# Shaping a minibinder against PilT

The target is a bacterial protein annotated as twitching motility protein PilT, and the sequence used here may represent a single domain of it. Its site combines helical surfaces with neighbouring loops. The binder has 63 residues. All structures and outcomes here are computed, so the verdicts reflect predictions about the interface and no affinity has been measured.

Target sequence: MKLLLDTHAFLWWITGSEHLSEPARAAIADGANEVYFSAASGWELAIKASLGRVVLPDALEEFMSEQLATNGFDVLPIHLRHALGVRGLPDLHRDPFDRILIAQAIAEGMSLVSGDPRITQYRADVLW

Starting binder: MKTYRVGQFKKKEDQKKLYDKLKSAGLKDVQLGSILDDDDVDYIIFVAVESEEELEKYLEKVR

Modelled complex:
């Protein structure tokens, strides 16, 4: 199974947070699954860090590289088809980072790991 | 050298207490973190050490 983490699911995994649901935790821990981290989430984290909403180790790029490698997460780049795919999504909410992640999950046949109830209203496969 | 998460707290005061204890125990690379999600803030401590065995050695000193 191919899993695409939303930004909060990634943060909750690497920090051991109780906010991560038991089904999501089990799926991420299952070695049979391929877990992806989107470049879009990297962009969102950089913005949140600059705003002080997330404080992570000072060498953010080194920290992220280490976490991705340690957890065996693959990086999913943003392709033009992902960006243009956002056009076909219904206008259910306005978070551009969620919208690009949904478009990526649909385009790549991935299950999106997210606890946001607004995302479950899209046609993407959502795991929580 | 690996980075480990060694504390998660709801109160910043508790984060500071562990941070101070770890620094006093001789840990050099101890960093404070936090994640704000709506009204919920998690305060975190990250440490960089060579191994999990080294980490546990410090944790036993402060627990």
């Amino acid at each position: 199974m191919k899993l695409l983490l939303d930004t909060h699911a990634f943060l909750w995994w690497i920090t051991g947070s109780e906010h991560l649901s038991e089904p999501a935790r089990a799926a991420i821990a299952d070695g049979a699954n391929e877990v992806y981290f989107s470049a879009a989430s990297g962009w969102e984290l950089a913005i949140k860090a600059s705003l002080g909403r997330v404080v992570l180790p000072d060498a953010l790029e080194e920290f992220m590289s280490e976490q991705l490698a340690t957890n065996g997460f693959d990086v999913l780049p943003i392709h033009l088809r992902h960006a243009l795919g956002v056009r076909g999504l219904p206008d259910l909410h306005r978070d551009p980072f969620d919208r690009i992640l949904i478009a990526q999950a649909i385009a790549e046949g991935m299950s999106l790991v997210s606890g946001d109830p607004r995302i479950t209203q899209y046609r993407a496969d959502v795991l929580w | 050298m690996k980075t480990y998460r060694v504390g998660q707290f709801k109160k910043k005061e508790d984060q500071k207490k562990l941070y101070d204890k770890l620094k006093s125990a001789g840990l050099k690379d101890v960093q404070l973190g936090s994640i704000l999600d709506d009204d919920d803030v998690d305060y975190i401590i990250f440490v960089a050490v060579e191994s999990e065995e080294e980490l546990e050695k410090y944790l036993e000193k402060v627990r």

On the target, helices contribute His8, Leu11, Trp12, Ile14, Thr15, Phe63, Glu66, Gln67 and Thr70 to the site. Loops supply Gly16, Ser17, His19 and the stretch from Arg53 to Asp58.

Every substitution is made in the binder. Each step is compared with the parent, meaning the best design so far, and only improvements are carried forward.

## Step 1. Position 31

Gln31Met is predicted to be harmful. In the parent, Gln31 on strand 2 rests against target Pro57 and forms a hydrogen bond with the backbone of target Asp58. The variant cannot be placed reliably on the target. Methionine is similar in length but is a poor hydrogen-bonding partner, which suggests that polarity matters here.

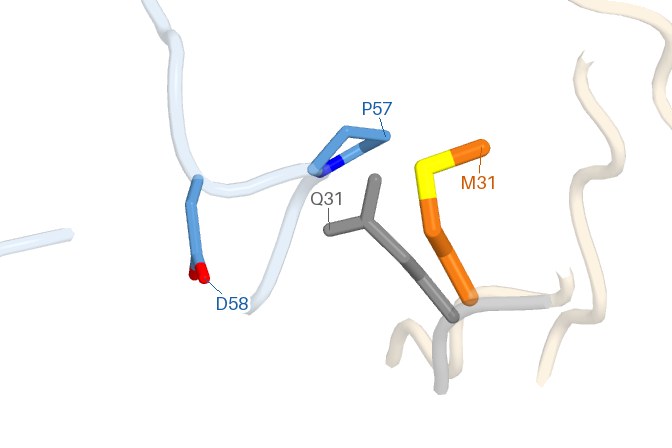
Gln31Met beside target Pro57 and Asp58, with the old side chain gray, the new one orange and target residues blue. Only one of the repeated predictions is pictured each time, with dashes for its possible hydrogen bonds; the discussion ignores those that don't recur across predictions.

## Step 2. Positions 32, 35 and 42

Together, Leu32Met, Ile35Phe and Asp42Tyr are predicted to be very harmful. Ile35, on strand 2, originally lies against target Leu11 and Thr15. Leu32 only grazes target Val55, as Asp42 on strand 3 does target Ser17 and His19. The new aromatic rings may crowd the interface, but no dependable complex emerges to show it.

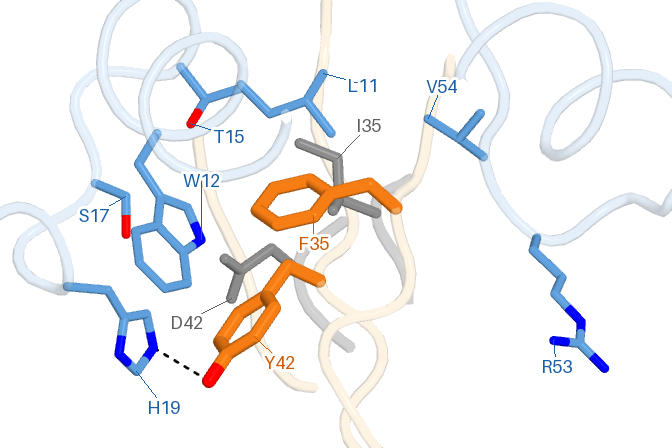
Ile35Phe and Asp42Tyr with target Leu11, Trp12, Thr15, Ser17, His19, Arg53 and Val54.

## Step 3. Positions 32, 44 and 46

The combination of Leu32Ile, Ile44Met and Phe46His is predicted to be strongly harmful. On the parent's strand 3, Ile44 meets target Thr15, and Phe46 sits against target Leu56, Pro57 and Phe63. Histidine offers this hydrophobic patch a smaller, polar ring. That is a plausible cause, although the variant's placement is uncertain and no substitution is isolated.

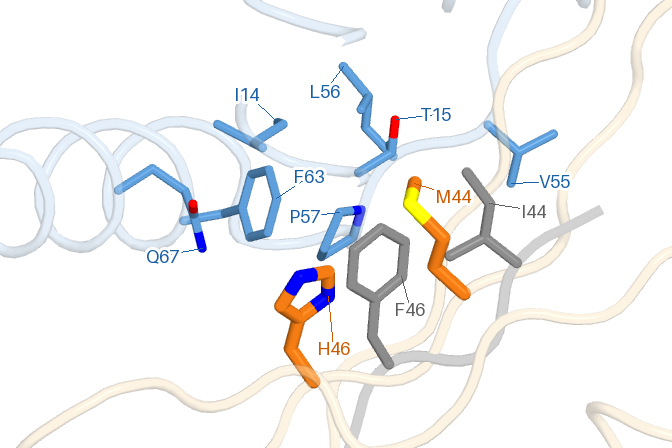
Phe46His and Ile44Met among target Ile14, Thr15, Val55, Leu56, Pro57, Phe63 and Gln67.

## Step 4. Positions 8, 32 and 46

Gln8Asn, Leu32Phe and Phe46Leu are jointly predicted to be very harmful. The parent's Gln8, in a loop, merely brushes target residues 15 to 17, and Leu32 is also peripheral. Leucine at 46 stays hydrophobic but lacks the broad ring that meets target Leu56, Pro57 and Phe63. Without a trustworthy model of the complex, this remains only a candidate explanation.

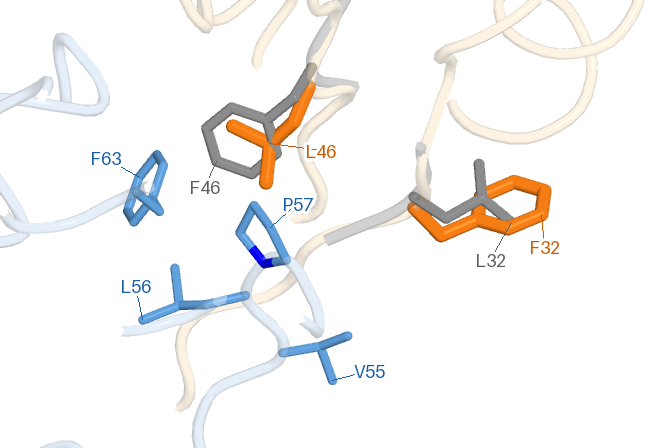
Phe46Leu and Leu32Phe near target Val55, Leu56, Pro57 and Phe63.

## Step 5. Position 5

Arg5Pro is predicted to be helpful, and the variant becomes the parent. Arg5, on strand 1, touches target Thr15 and donates a hydrogen bond to its backbone. Proline keeps only the nonpolar contact.

Elsewhere, the binder's Gln8 and Lys10 gain hydrogen bonds to target Ser17 and His19 respectively, and its Thr3 reaches target Pro57. Thr3 loses a hydrogen bond to target Glu66, and binder Ile35 leaves target Thr15. A compact, rigid residue may let the neighbouring loop settle closer to the target.

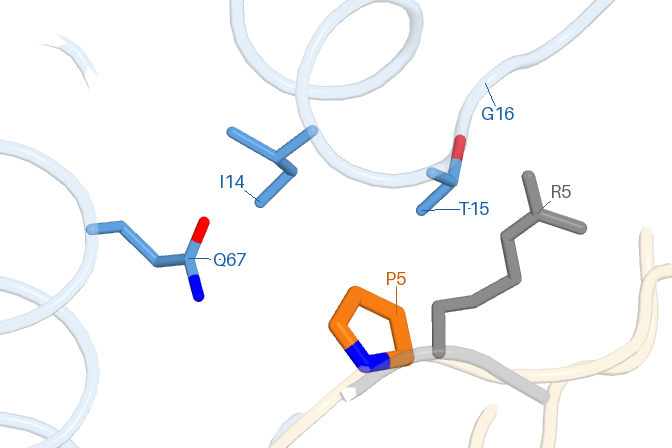
Arg5Pro alongside target Ile14, Thr15, Gly16 and Gln67.

## Step 6. Position 33

Gly33Glu is predicted to be severely harmful. Gly33 makes only glancing contact with target Val55, but adjoins Ser34, where strand 2 pairs with the target backbone. The variant has no reliable position on the target. A long, charged side chain probably fits poorly beside this nonpolar stretch, so a residue with little contact may still be constrained.

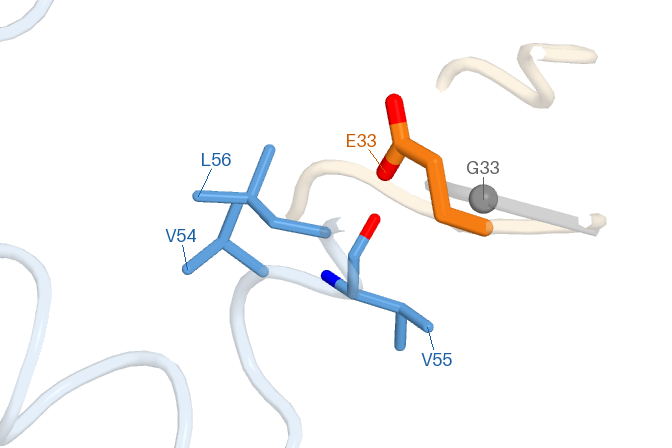
Gly33Glu laid onto the parent's pose, beside target Val54, Val55 and Leu56.

## Step 7. Position 8

Gln8Pro is predicted to be very helpful and is carried forward. Gln8 both touches target Ser17 and hydrogen-bonds to it, whereas proline only touches it. The binder's Asp42 switches its hydrogen bond from target His19 to Ser17, and its Thr3 withdraws from target Pro57. These exchanges hardly explain so large a gain. Proline restricts backbone rotation and may hold the loop in a suitable shape.

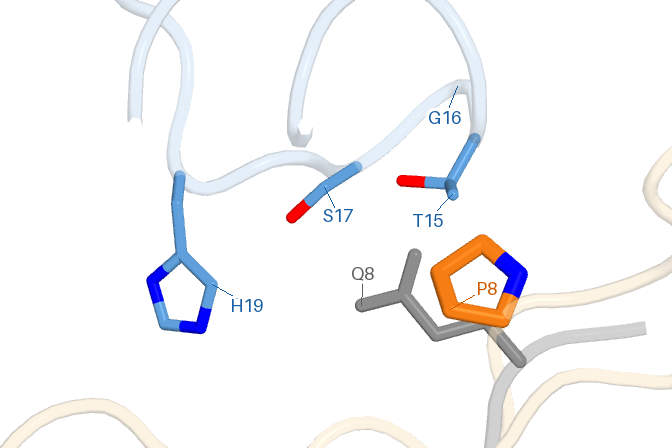
Gln8Pro next to target Thr15, Gly16, Ser17 and His19.

## Step 8. Position 34

Ser34Met is predicted to be harmless, with no clear gain, so serine stays. Both residues make the same backbone-to-backbone hydrogen bond with target Val55. Methionine also lays its side chain against target Arg53 and Val55. The main chain appears to do the useful work at this position.

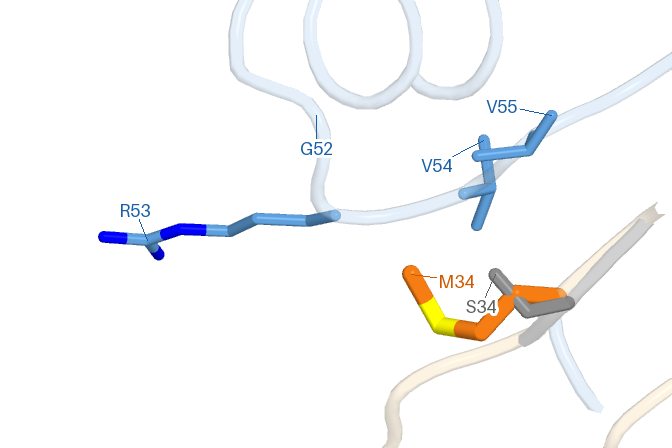
Ser34Met beside target Gly52, Arg53, Val54 and Val55.

## Step 9. Positions 5, 36 and 61

As a set, Pro5Arg, Leu36Asp and Lys61Leu are predicted to be harmful. Arginine regains its hydrogen bond to the backbone of target Thr15 but lacks proline's contact with target Phe63. Asp36 preserves leucine's contacts with target Arg53 and adds a salt bridge to it, as does the binder's Asp38. Position 61, on helix 2, stays clear of the target, while binder Pro8 loses target Ser17.

The new salt bridges do not rescue the design. Reversing step 5 is a likely cost, though it is not isolated here.

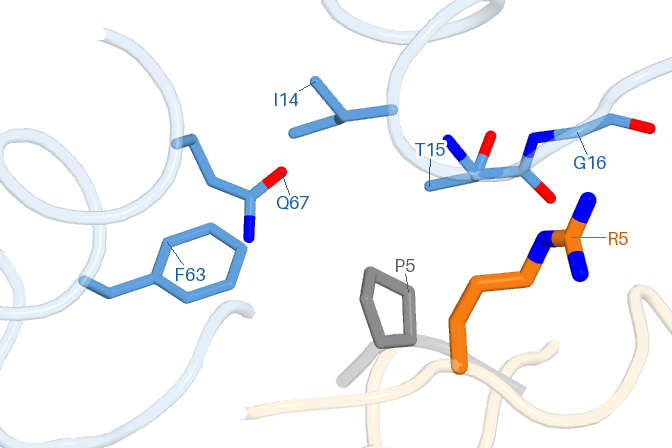
Pro5Arg with target Ile14, Thr15, Gly16, Phe63 and Gln67.

## Step 10. Positions 5, 8 and 10

Combining Pro5Met, Pro8Thr and Lys10Pro is predicted to be highly harmful. Met5 keeps target Phe63 but shifts from Thr15 to Ile14. Thr8 exchanges contact with target Ser17 for a hydrogen bond to the Thr15 backbone. Pro10 forfeits lysine's hydrogen bond to target His19, and binder Asp40 loses its own, while binder Asp37 gains a salt bridge to target Lys48. Removing two prolines and introducing another may reshape this part of the binder.

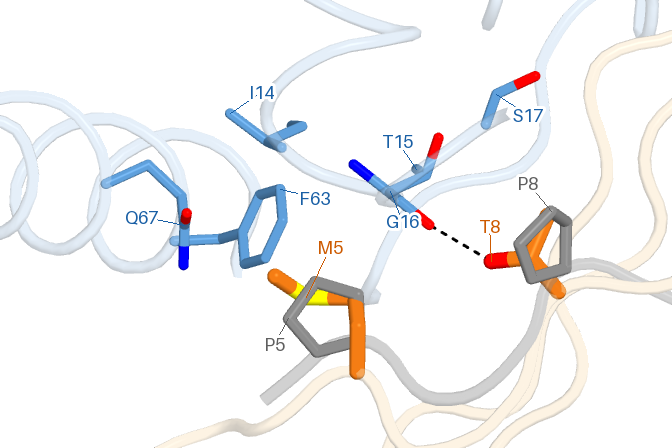
Pro5Met and Pro8Thr facing target Ile14, Thr15, Gly16, Ser17, Phe63 and Gln67.

## Step 11. Position 36

The prediction for Leu36Glu is neutral: it is harmless but no improvement, and leucine remains. Like leucine, glutamate lies along target Arg53 and bonds to it backbone to backbone. No salt bridge appears despite the opposite charges. As at position 34, strand pairing seems to matter more than the side chain.

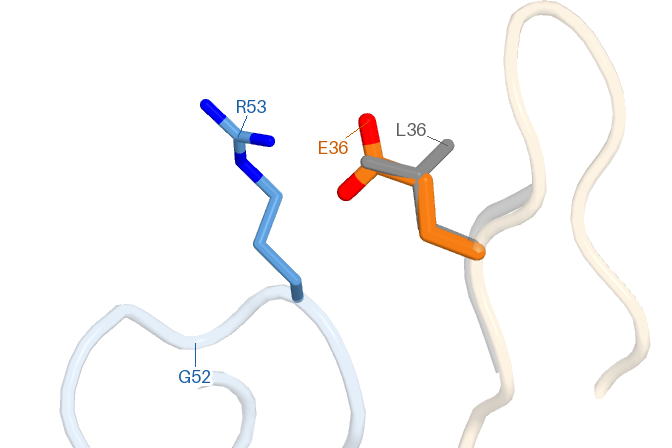
Leu36Glu near target Gly52 and Arg53.

## Step 12. Positions 8, 37 and 46

Pro8Lys, Asp37Tyr and Phe46Tyr are predicted to be very harmful in combination. Lys8 still meets target Ser17, and Tyr46 still covers target Leu56, Pro57 and Phe63. Tyr37, on strand 2, keeps aspartate's contacts with target His8 and Trp12, adding a hydrogen bond to Trp12 and a contact with His19. Binder Asp42 loses its hydrogen bond to target Ser17.

These contacts explain little of the decline. A looser loop or a hydroxyl near the hydrophobic patch could each contribute.

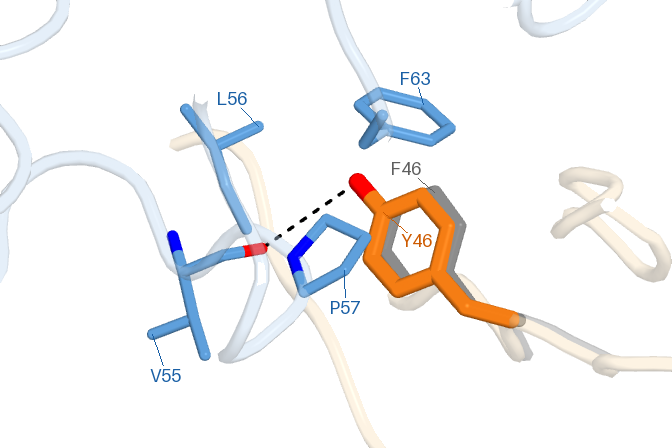
Phe46Tyr against target Val55, Leu56, Pro57 and Phe63.

## Step 13. Position 46

On its own, Phe46Val is predicted to be severely harmful, and the complex can no longer be modelled with confidence. Valine is hydrophobic and suits a strand, but is probably too short to span target Leu56, Pro57 and Phe63 as the ring does. This step isolates the importance of Phe46, at which steps 3 and 4 could only hint.

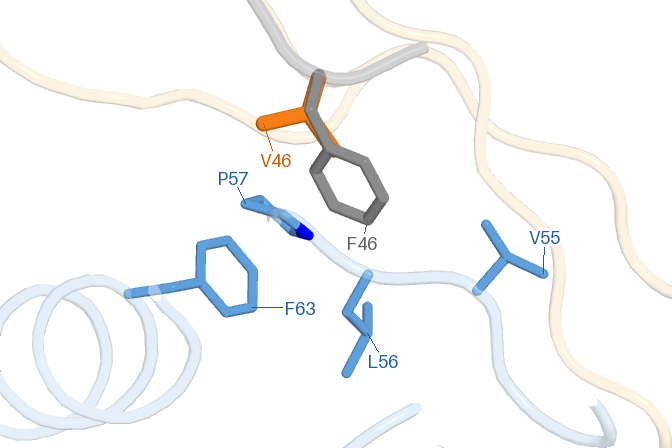
Phe46Val opposite target Val55, Leu56, Pro57 and Phe63.

## Step 14. Positions 5, 34 and 46

Made together, Pro5Arg, Ser34Tyr and Phe46Ile are predicted to be strongly harmful. The parent's Pro5 and Phe46 both meet target Phe63, while Ser34 pairs with target Val55. The variant's placement is too uncertain to read new contacts. Earlier steps cast suspicion on positions 5 and 46, so tyrosine at 34 cannot be judged separately.

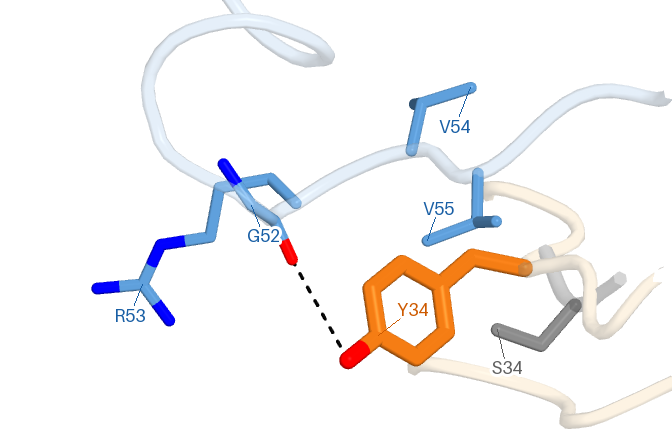
Ser34Tyr alongside target Gly52, Arg53, Val54 and Val55.

## Step 15. Positions 31, 42 and 45

Gln31Glu, Asp42Glu and Ile45Val are together predicted to be helpful, and all pass into the new parent. Glu31 retains glutamine's contact with target Pro57 and its hydrogen bond to the Asp58 backbone, although it brings a negative charge close to that aspartate. Glu42 keeps the hydrogen bond to target Ser17 and, being longer, also rests against target His19. Neither residue at 45 steadily contacts the target. The extra reach at 42 could explain the gain, but the credit belongs to the set.

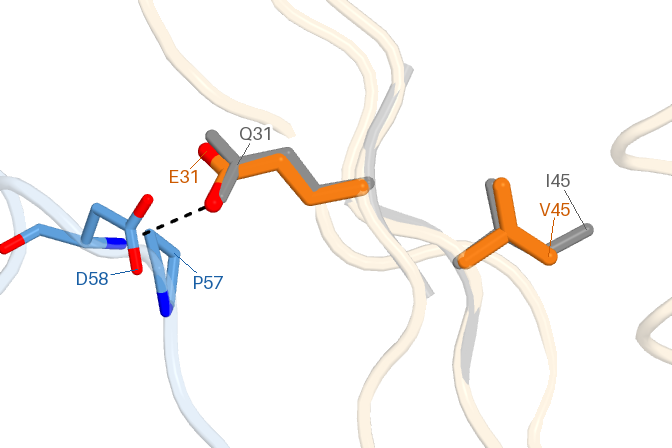
Gln31Glu and Ile45Val, shown with target Pro57 and Asp58.

## Step 16. Positions 1, 8 and 36

Met1Asn, Pro8Tyr and Leu36Ser are collectively predicted to be very harmful. Position 1 still only skims target Glu66, and Tyr8 still touches target Ser17. Ser36 keeps the backbone bond to target Arg53 but loses leucine's side-chain contact. Binder Thr3 leaves target Phe63, and binder Glu31 loses its bond to target Asp58. New contacts, from binder Pro5 to target Ile14 and from binder Glu42 to target His19, evidently do not compensate.

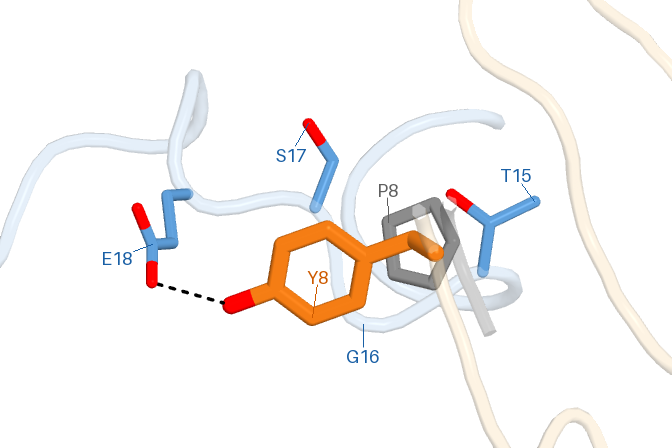
Pro8Tyr beside target Thr15, Gly16, Ser17 and Glu18.

## Step 17. Position 8

Pro8Leu alone is predicted to be highly harmful. Leucine maintains contact with target Ser17 and also reaches target Thr15, so lost contact does not explain the result. Because leucine is nonpolar too, proline's advantage more likely lies in its ring and constrained backbone.

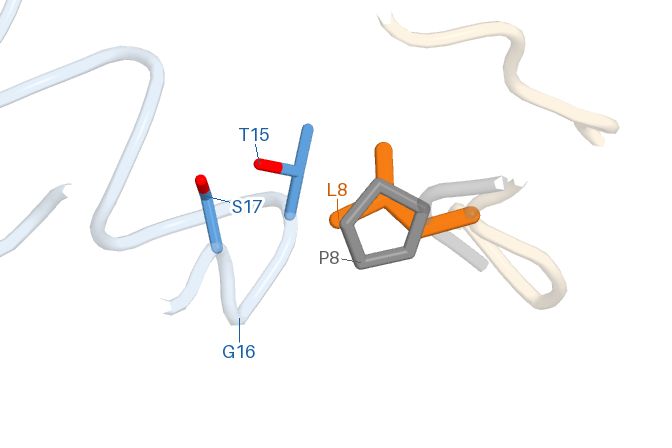
Pro8Leu near target Thr15, Gly16 and Ser17.

## Step 18. Position 8

Pro8Gln, which restores the starting residue, is predicted to be very harmful. Glutamine trades proline's contact with target Ser17 for a hydrogen bond to the backbone of target Gly16. Binder Asp37 gains a hydrogen bond to target His8, while binder Thr3 loses its backbone bond to target Gln67. The result mirrors step 7 and again suggests that loop shape outweighs a hydrogen bond here.

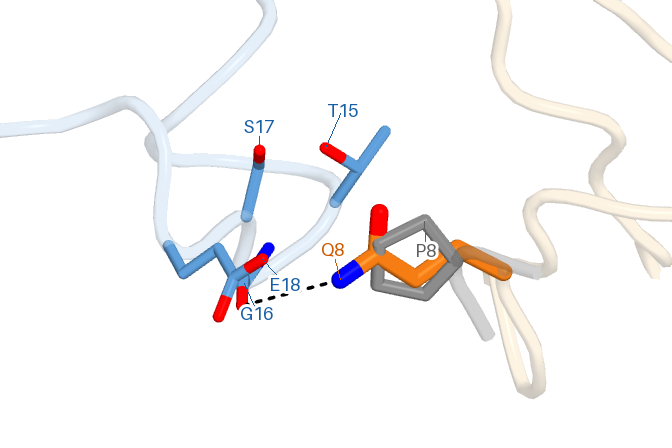
Pro8Gln with target Thr15, Gly16, Ser17 and Glu18.

## What the predictions favor

The best design comes from step 15 and carries Arg5Pro, Gln8Pro, Gln31Glu, Asp42Glu and Ile45Val. It is predicted to be a large improvement on the start, with a confidently modelled interface.

Final binder: MKTYPVGPFKKKEDQKKLYDKLKSAGLKDVELGSILDDDDVEYIVFVAVESEEELEKYLEKVR

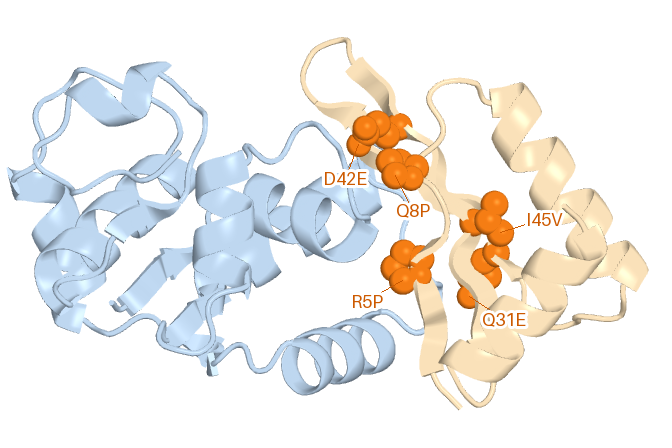
The final complex, with the target pale blue, the binder pale orange and side chains that differ from the start as orange spheres.

The predictions favor a large aromatic side chain, phenylalanine, at binder position 46, facing target Leu56, Pro57 and Phe63. Proline is preferred at 5, against target Thr15 and Phe63, and especially at 8, against target Ser17. Binder Ile35 and Ile44 supply nonpolar contacts to target Leu11 and Thr15, and Thr3 touches target Phe63, though none of these is tested alone.

Strand 2 pairs with target Val55 and Arg53 through the backbones of positions 34 and 36, which tolerate methionine and glutamate respectively. Position 31 favors a polar side chain able to bond to the backbone of target Asp58. Acidic binder residues line the other side of the site, with Asp37 at target His8 and Trp12, Asp40 at His19, and Glu42 at Ser17 and His19.

The predictions argue against shrinking Phe46, replacing either proline, or putting methionine at 31 or a long, charged residue at 33. They also caution against pursuing extra contacts for their own sake, since several variants gain them without improving.